# Reading mutations in a nanobody against an aminotransferase

This site on an aminotransferase from Frankiaceae poses a problem of mixed chemistry: its helices display nonpolar side chains close to charged ones. A binder has to cover the first kind without stranding the second away from water or a partner. The binder here is a nanobody (VHH), and the target sequence may be one domain of the protein.

Target sequence: MAAFTVDARGRRCPLPIIELARRIGELDLAATLVLWADDPAADLDVPAWCRMRAQELVATRALPTGGTAYLVRRLT

Starting nanobody: QVQLVESGGGLVQAGGSLRLSCAASGFTVSDRIMAWFRRAPGKEREFVAFIYEKSGDQFYTDSVKGRFTISRDHAKNTVSLQMNSLRPEDTAVYYCATFDQDEDEWYWGQGTRVTVSA

The two are predicted to dock like this:
């Protein structure tokens, strides 16, 4: 489903958001990527980034090893 | 090699404004992510804002969104932080930073102190 995964676990804010911003441009429009992050700040920062950049946060899921998977769709 | 020098800090009353500047050398500010962090007394350094090198997209921590603006000036090779509607809780040492992807690490300036009085 997702074109690729960006593993940003172990990275403190803002690094997961920086990687998301860099990698979203690699997608075709309507395609998705998954971001893995375990800094608690990502719970607020990822949705905020998606709103700011007009991208879609499709889903979030807890990772078995801790942290969260964010499924993000490129809209623009 | 990489050097960042912050300036523009000072004492300001709540509701006031201040503009911080960061002079960069050893690289061009539009070639790297530039960011501002801050450290309040007794606390860990926290992220404030970044500007993405390619698109110039900006991102802000929630507590400063709508009040602070990060910008860069390619001709002067500087990054600025315009801080409006300042609050006492914005009191901190503010650090300019850049991320080196090749070395996977942040480089920091020495900081500039901002004190916001009630």
């Amino acid at each position: 489903m997702a074109a690729f995964t960006v593993d940003a676990r172990g990275r403190r804010c803002p690094l997961p958001i920086i990687e998301l911003a860099r990698r979203i441009g690699e997608l075709d429009l309507a395609a998705t990527l998954v971001l893995w992050a375990d800094d608690p700040a990502a719970d607020l920062d990822v949705p905020a980034w998606c709103r700011m950049r007009a991208q879609e946060l499709v889903a979030t899921r807890a990772l078995p090893t801790g942290g969260t998977a964010y499924l993000v769709r490129r809209l623009t | 090699q990489v050097q960042l020098v912050e300036s523009g800090g000072g004492l300001v009353q709540a509701g006031g404004s201040l503009r911080l500047s960061c002079a960069a050398s050893g690289f061009t500010v539009s070639d790297r992510i530039m960011a501002w962090f801050r450290r309040a007394p007794g606390k860990e350094r926290e992220f404030v804002a970044f500007i993405y090198e390619k698109s110039g997209d900006q991102f802000y921590t929630d507590s400063v969104k709508g009040r602070f603006t990060i910008s860069r000036d390619h001709a002067k090779n500087t990054v600025s932080l315009q801080m409006n509607s300042l609050r006492p809780e914005d009191t901190a040492v503010y650090y300019c930073a850049t991320f080196d992807q090749d070395e996977d690490e942040w480089y920091w300036g020495q900081g500039t102190r901002v004190t916001v009085s009630a």

All structures are modeled, so every effect on binding is computed rather than measured.

Numbering is sequential along each chain and follows no antibody scheme. Target residues are labelled as such, and all others belong to the nanobody. Each round is compared with the working design, the best variant so far.

## Round 1

Phe99, in CDR3, rests against target Leu15. What does p.Phe99Glu do?

Prediction: Predicted affinity decreases sharply, and the starting nanobody remains the working design. The variant has no reliable modeled placement on the target. A likely reason is that a carboxylate gives up water beside leucine and gains no partner in return.

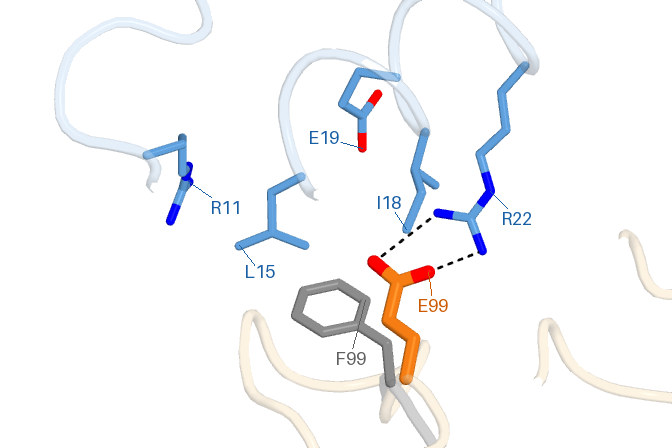
The p.Phe99Glu site, with the old side chain gray, the new one orange, and target residues, including Leu15 and Glu19, blue. These views use one predicted model apiece and draw its polar contacts as dashes; a bond that most other predictions lack is treated as absent in the text.

## Round 2

Phe50, in CDR2, touches target Pro14, Ile17 and Ile18. How does p.Phe50Ala fare?

Prediction: The variant is predicted to bind far worse and is set aside. Its bound arrangement is uncertain, but a methyl group in place of the ring probably leaves a hollow against this nonpolar patch.

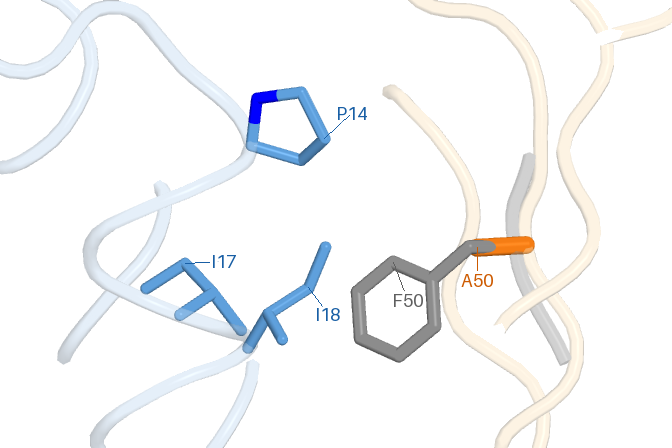
The p.Phe50Ala variant laid onto the working design's pose, with target Pro14, Ile17 and Ile18.

## Round 3

Asp57, in CDR2, lies against target Arg53 and forms a salt bridge with it. What follows from p.Asp57Leu?

Prediction: The mutation is predicted to be strongly deleterious, so Asp57 stays. No dependable complex emerges. Leucine branches much as aspartate does but has no charge, which points to the lost salt bridge as the cost.

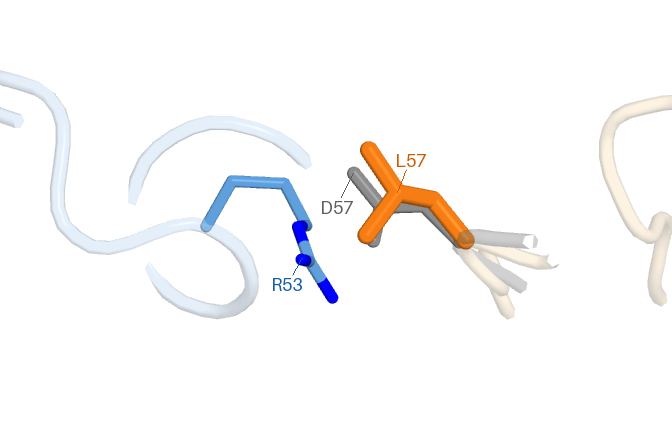
The p.Asp57Leu mutation beside target Arg53.

## Round 4

Trp106, in CDR3, covers target Pro14, Leu15 and Ile18. What is the effect of p.Trp106Tyr?

Prediction: Predicted binding is much weaker, and Trp106 is retained. The tyrosine's contacts cannot be assigned with confidence. Although still aromatic, its single ring may be too small to span the surface that the indole covers.

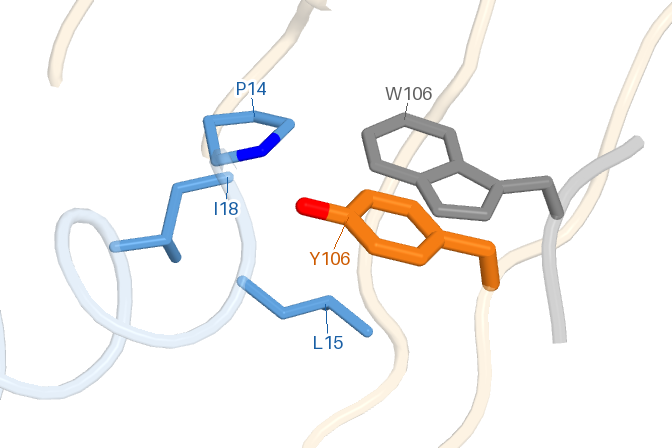
The p.Trp106Tyr mutation with target Pro14, Leu15 and Ile18.

## Round 5

Ile33, in CDR1, touches target Ile18, while Phe59, in CDR2, sits among target Ile17, Asp45, Ala48, Trp49 and Met52. What happens with p.Ile33Gln and p.Phe59Tyr together?

Prediction: The pair is expected to reduce affinity greatly and is dropped. The modeling settles on no clear binding mode. Both mutations bring polar groups into largely nonpolar contacts, and either could be responsible.

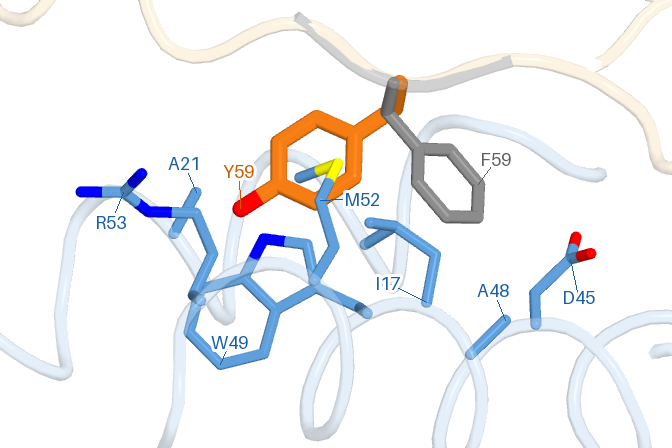
The p.Phe59Tyr site overlaid on the working design's pose, with target residues including Ile17, Trp49 and Met52.

## Round 6

Ile33 contacts target Ile18, and Tyr52, in CDR2, leans on target Arg22. How does p.Ile33Val with p.Tyr52Asn compare?

Prediction: This variant is predicted to bind far better and becomes the working design. Val33 still touches target Ile18, and Asn52 forms a hydrogen bond to that residue's backbone. Phe50 now also reaches target Ala21, and framework residues Tyr60 and Lys65 meet target Met52, while Gln101 loses its hydrogen bond and packing with target Arg22. Smaller side chains may let the nanobody seat more snugly, though neither mutation can be credited alone.

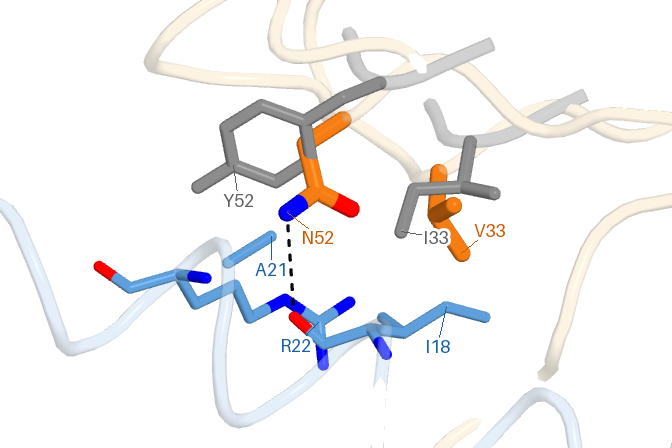
The p.Tyr52Asn and p.Ile33Val mutations with target Ile18, Ala21 and Arg22.

## Round 7

Phe59 still lies among target Ile17, Asp45, Ala48, Trp49 and Met52. What does p.Phe59Arg bring?

Prediction: Predicted affinity decreases steeply, so Phe59 is kept. There is no trustworthy bound structure to inspect. Arginine could in principle pair with target Asp45, but the mostly nonpolar pocket probably makes its charge costly to bury.

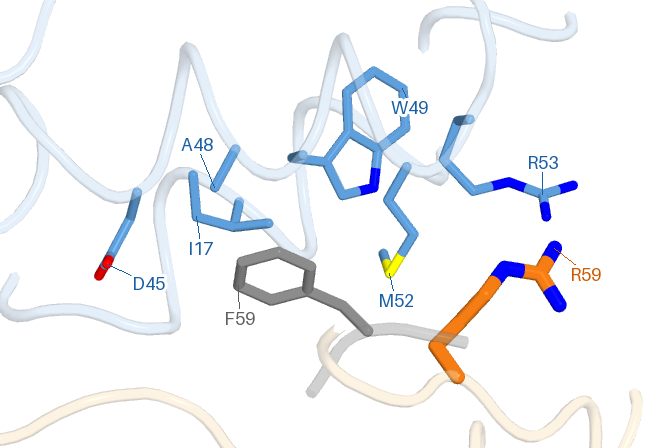
The p.Phe59Arg mutation among target residues including Ile17, Asp45, Trp49 and Arg53.

## Round 8

Val33 meets target Ile18, and Phe99 meets target Leu15. What comes of combining p.Val33Gln and p.Phe99Val?

Prediction: The combination is predicted to be highly deleterious and is not carried forward. Its position on the target is unresolved. Glutamine at 33 also appears in round 5 and may suit target Ile18 poorly, but neither round separates it from its companion mutation.

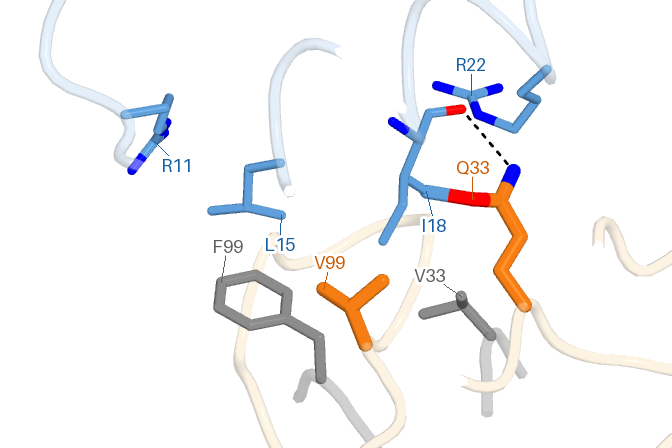
The p.Val33Gln and p.Phe99Val mutations with target Arg11, Leu15, Ile18 and Arg22.

## Round 9

Asn52 bonds to the backbone of target Ile18, and Glu53, in CDR2, forms a salt bridge with target Arg22. Where do p.Asn52Tyr and p.Glu53Gly lead?

Prediction: Together they are predicted to be roughly neutral, and the working design stands. Tyr52 lies against target Ala21 and Arg22, while Gly53 makes no lasting contact. The new packing may offset the lost polar interactions, or those interactions may contribute little.

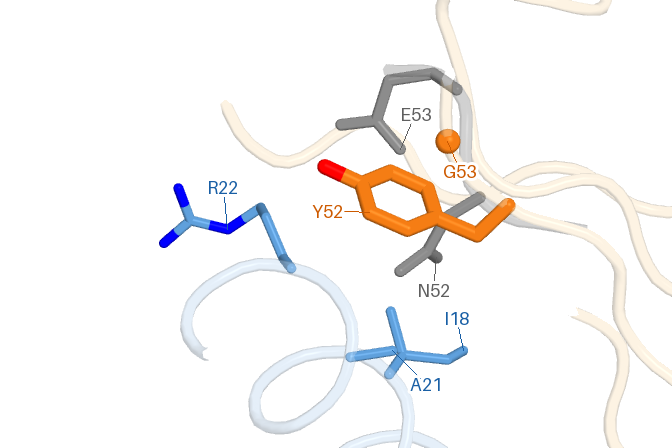
The p.Asn52Tyr and p.Glu53Gly mutations with target Ile18, Ala21 and Arg22.

## Round 10

Val33 sits against target Ile18. How does the design respond to p.Val33Leu?

Prediction: It is predicted to bind much worse, so Val33 remains. Leu33 still contacts target Ile18, Gln101 touches target Arg22 again, and Lys65 comes near the like charge of target Arg51. The longer side chain may nudge the nanobody into a less favorable seating.

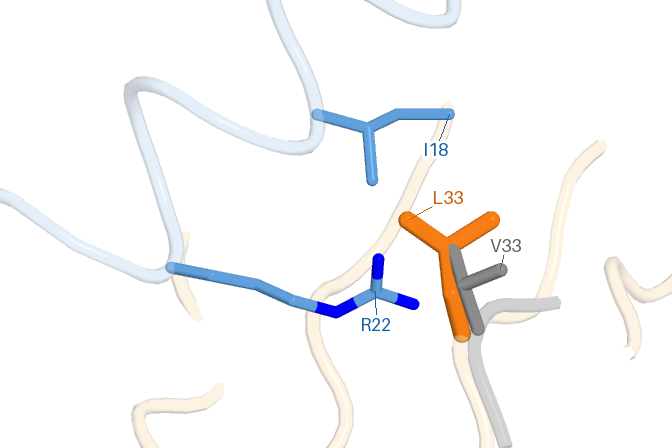
The p.Val33Leu mutation with target Ile18 and Arg22.

## Round 11

Phe50 spans target Pro14, Ile17, Ile18 and Ala21, and Asn52 bonds to the backbone of target Ile18. What results from p.Phe50Thr plus p.Asn52Tyr?

Prediction: Predicted binding is far weaker, and both mutations are discarded. No convincing complex is modeled. Since Tyr52 is tolerated in round 9 and removing the ring at 50 is costly in round 2, threonine is the likelier cause.

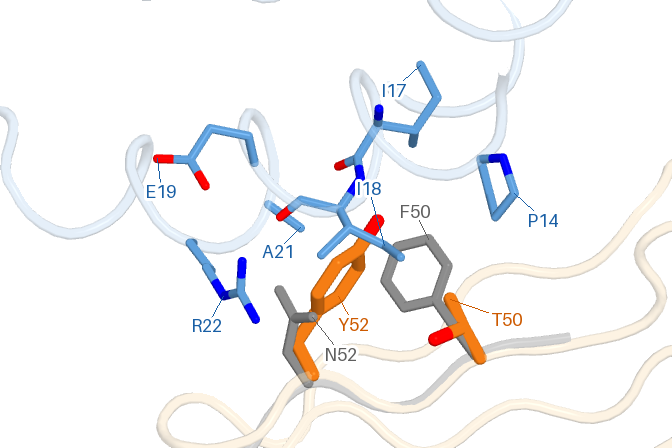
The p.Asn52Tyr and p.Phe50Thr variant laid onto the working design's pose, with target residues including Pro14, Ile18 and Arg22.

## Round 12

Phe50 covers target Pro14, Ile17, Ile18 and Ala21, while Phe99 touches target Leu15. How do p.Phe50Leu and p.Phe99Gln fare together?

Prediction: They are expected to reduce affinity substantially, and the working design is unchanged. The new contacts are uncertain. Leucine may not reproduce the ring's flat face, and glutamine may be too polar for target Leu15, but the effects cannot be separated.

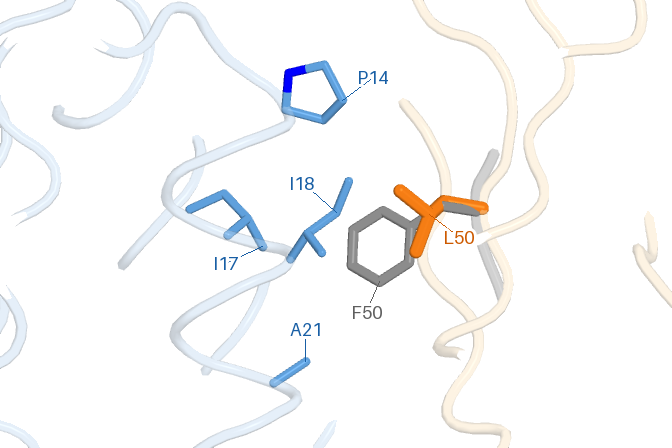
The p.Phe50Leu site overlaid on the working design's pose, with target Pro14, Ile17, Ile18 and Ala21.

## Round 13

Asn52 makes its hydrogen bond to the backbone of target Ile18. What is the effect of p.Asn52Leu?

Prediction: Predicted affinity increases greatly, and Leu52 joins Val33 in the working design. The leucine gives up the hydrogen bond and nestles against target Ala21 and Arg22. An arginine has a hydrocarbon stem beneath its charged tip, and covering that stem and the alanine plausibly repays more than a hydrogen bond that must compete with water.

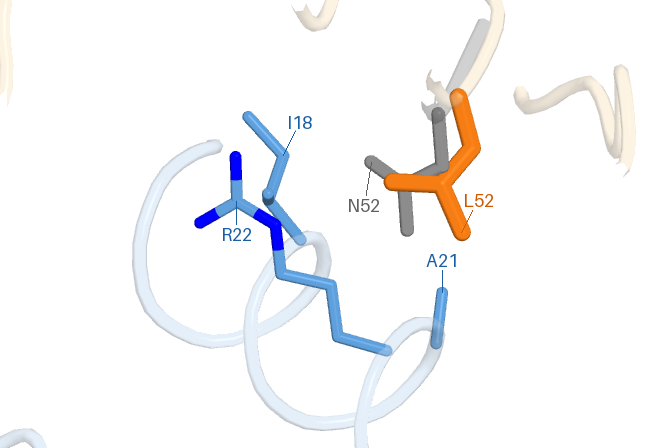
The p.Asn52Leu mutation with target Ile18, Ala21 and Arg22.

## Round 14

Phe50 contacts target Pro14, Ile17, Ile18 and Ala21, and Glu53 pairs with target Arg22. What happens with p.Phe50Ala and p.Glu53Gly?

Prediction: The variant is predicted to bind far worse and is left behind. It cannot be placed reliably on the target. Alanine at 50 does similar harm alone in round 2, so the missing ring could account for the result.

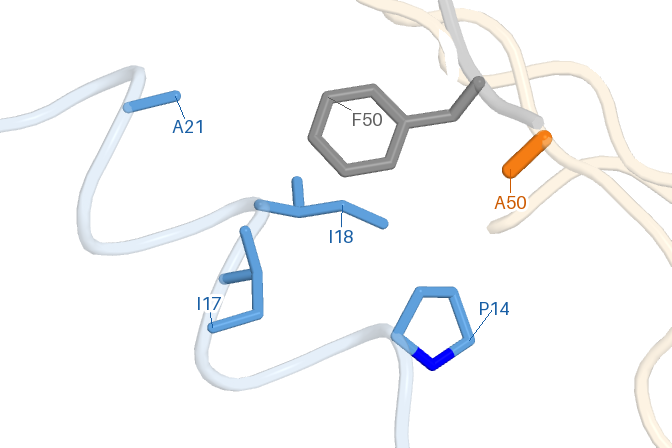
The p.Phe50Ala mutation with target Pro14, Ile17, Ile18 and Ala21.

## Round 15

Phe50 lies on the same nonpolar patch, and Asp57 pairs with target Arg53. What do p.Phe50Tyr and p.Asp57Thr do?

Prediction: Predicted affinity decreases markedly, and neither is adopted. The binding geometry is left in doubt. Tyrosine may push a hydroxyl into nonpolar surroundings, while threonine cannot form the salt bridge; one or both could explain the loss.

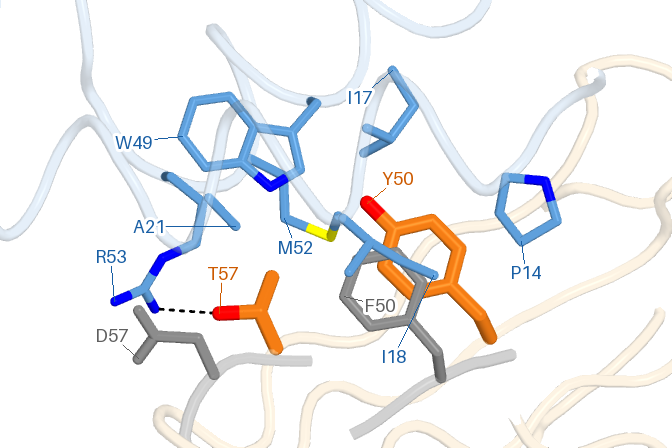
The p.Phe50Tyr and p.Asp57Thr mutations with target residues including Ile17, Ile18 and Arg53.

## Round 16

Phe99 rests on target Leu15. How does p.Phe99Pro compare?

Prediction: Predicted binding is about the same, and the working design keeps Phe99. Pro99 maintains the contact with target Leu15. Glu103 gains a backbone hydrogen bond with target Arg11 and touches target Leu15, but also approaches the like charge of target Glu19. Proline may reshape CDR3 enough to make up for its smaller nonpolar surface.

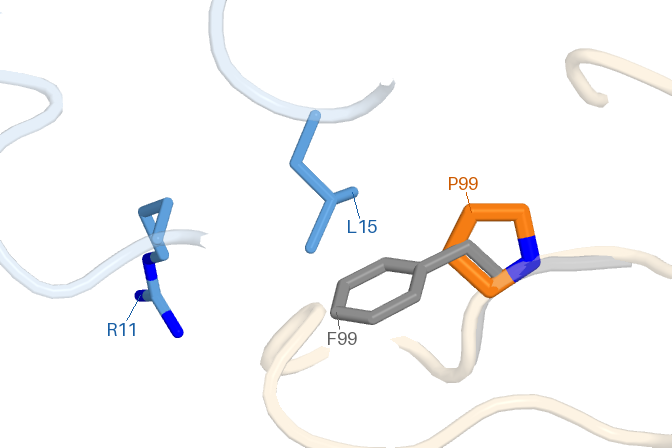
The p.Phe99Pro mutation with target Arg11 and Leu15.

## Round 17

Leu52 fits against target Ala21 and Arg22. What follows from p.Leu52Phe?

Prediction: The mutation is predicted to be strongly deleterious, so Leu52 stays. Phe52 touches the same two residues, but Tyr60 loses contact with target Met52 and Gln101 meets target Arg22. This partly reverses the shift in round 6, suggesting that a bulky ring here tilts the nanobody.

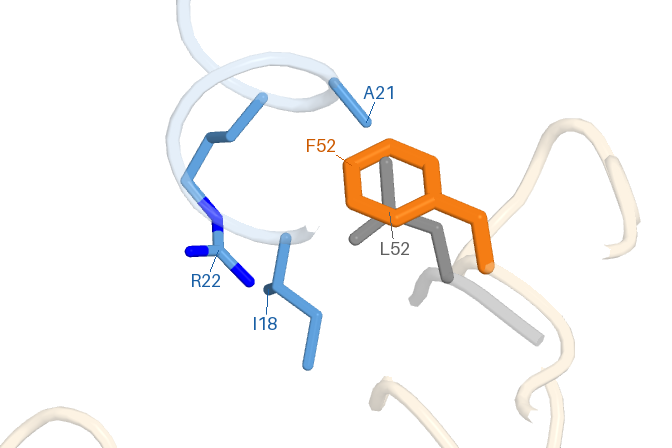
The p.Leu52Phe mutation with target Ile18, Ala21 and Arg22.

## Round 18

Asp57 forms a salt bridge with target Arg53, and Asp104, in CDR3, forms one with target Arg11. What comes of p.Asp57Asn with p.Asp104Leu?

Prediction: Predicted binding is much weaker, and both aspartates are kept. No well-defined complex results. Removing two charges that complement target arginines is the probable cause, though the share of each is unknown.

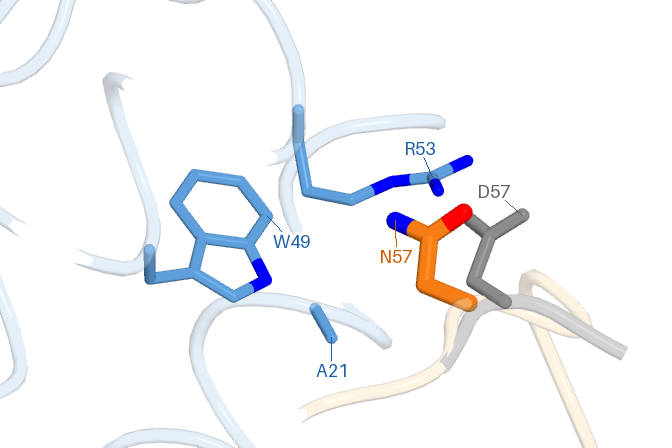
The p.Asp57Asn site laid onto the working design's pose, with target Ala21, Trp49 and Arg53.

## The best design of the series

The round 13 variant ranks highest. It differs from the start by p.Ile33Val and p.Tyr52Leu, is predicted to bind far better, and has a confidently modeled interface.

Final nanobody: QVQLVESGGGLVQAGGSLRLSCAASGFTVSDRVMAWFRRAPGKEREFVAFILEKSGDQFYTDSVKGRFTISRDHAKNTVSLQMNSLRPEDTAVYYCATFDQDEDEWYWGQGTRVTVSA

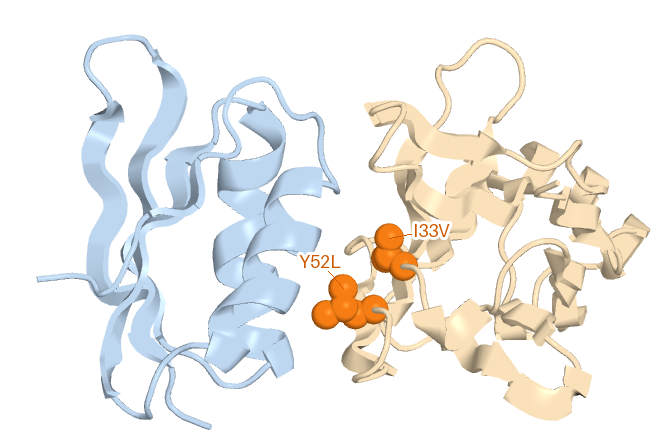
The whole final complex, with the target pale blue, the nanobody pale orange, and side chains that differ from the start as orange spheres.

## What this target wants from a binder

The predictions favor an aromatic core over the target's nonpolar surface. Phe50 and Trp106 together cover target Pro14, Leu15, Ile17, Ile18 and Ala21, and Phe59 reaches from target Ile17 to the helix bearing target Trp49 and Met52. Framework residues complete the cover, with Phe37 and Phe47 on target Pro14, and Tyr60 and Lys65 on target Met52.

Beside that core, they favor nonpolar side chains of closely matched size: valine at 33 against target Ile18, and leucine at 52 against target Ala21 and Arg22. Position 99 accepts either phenylalanine or proline against target Leu15.

Acidic side chains meet the target's arginines. The case is clearest for Asp57 with target Arg53. Asp104, paired with target Arg11, is never changed alone, and Glu53, paired with target Arg22, appears dispensable in one combination.

The predictions argue against shrinking the rings at 50 or 106, placing arginine at 59 or glutamate at 99, and removing the charge at 57. They also disfavor the extra bulk of leucine at 33 or phenylalanine at 52, even though each preserves the local contacts.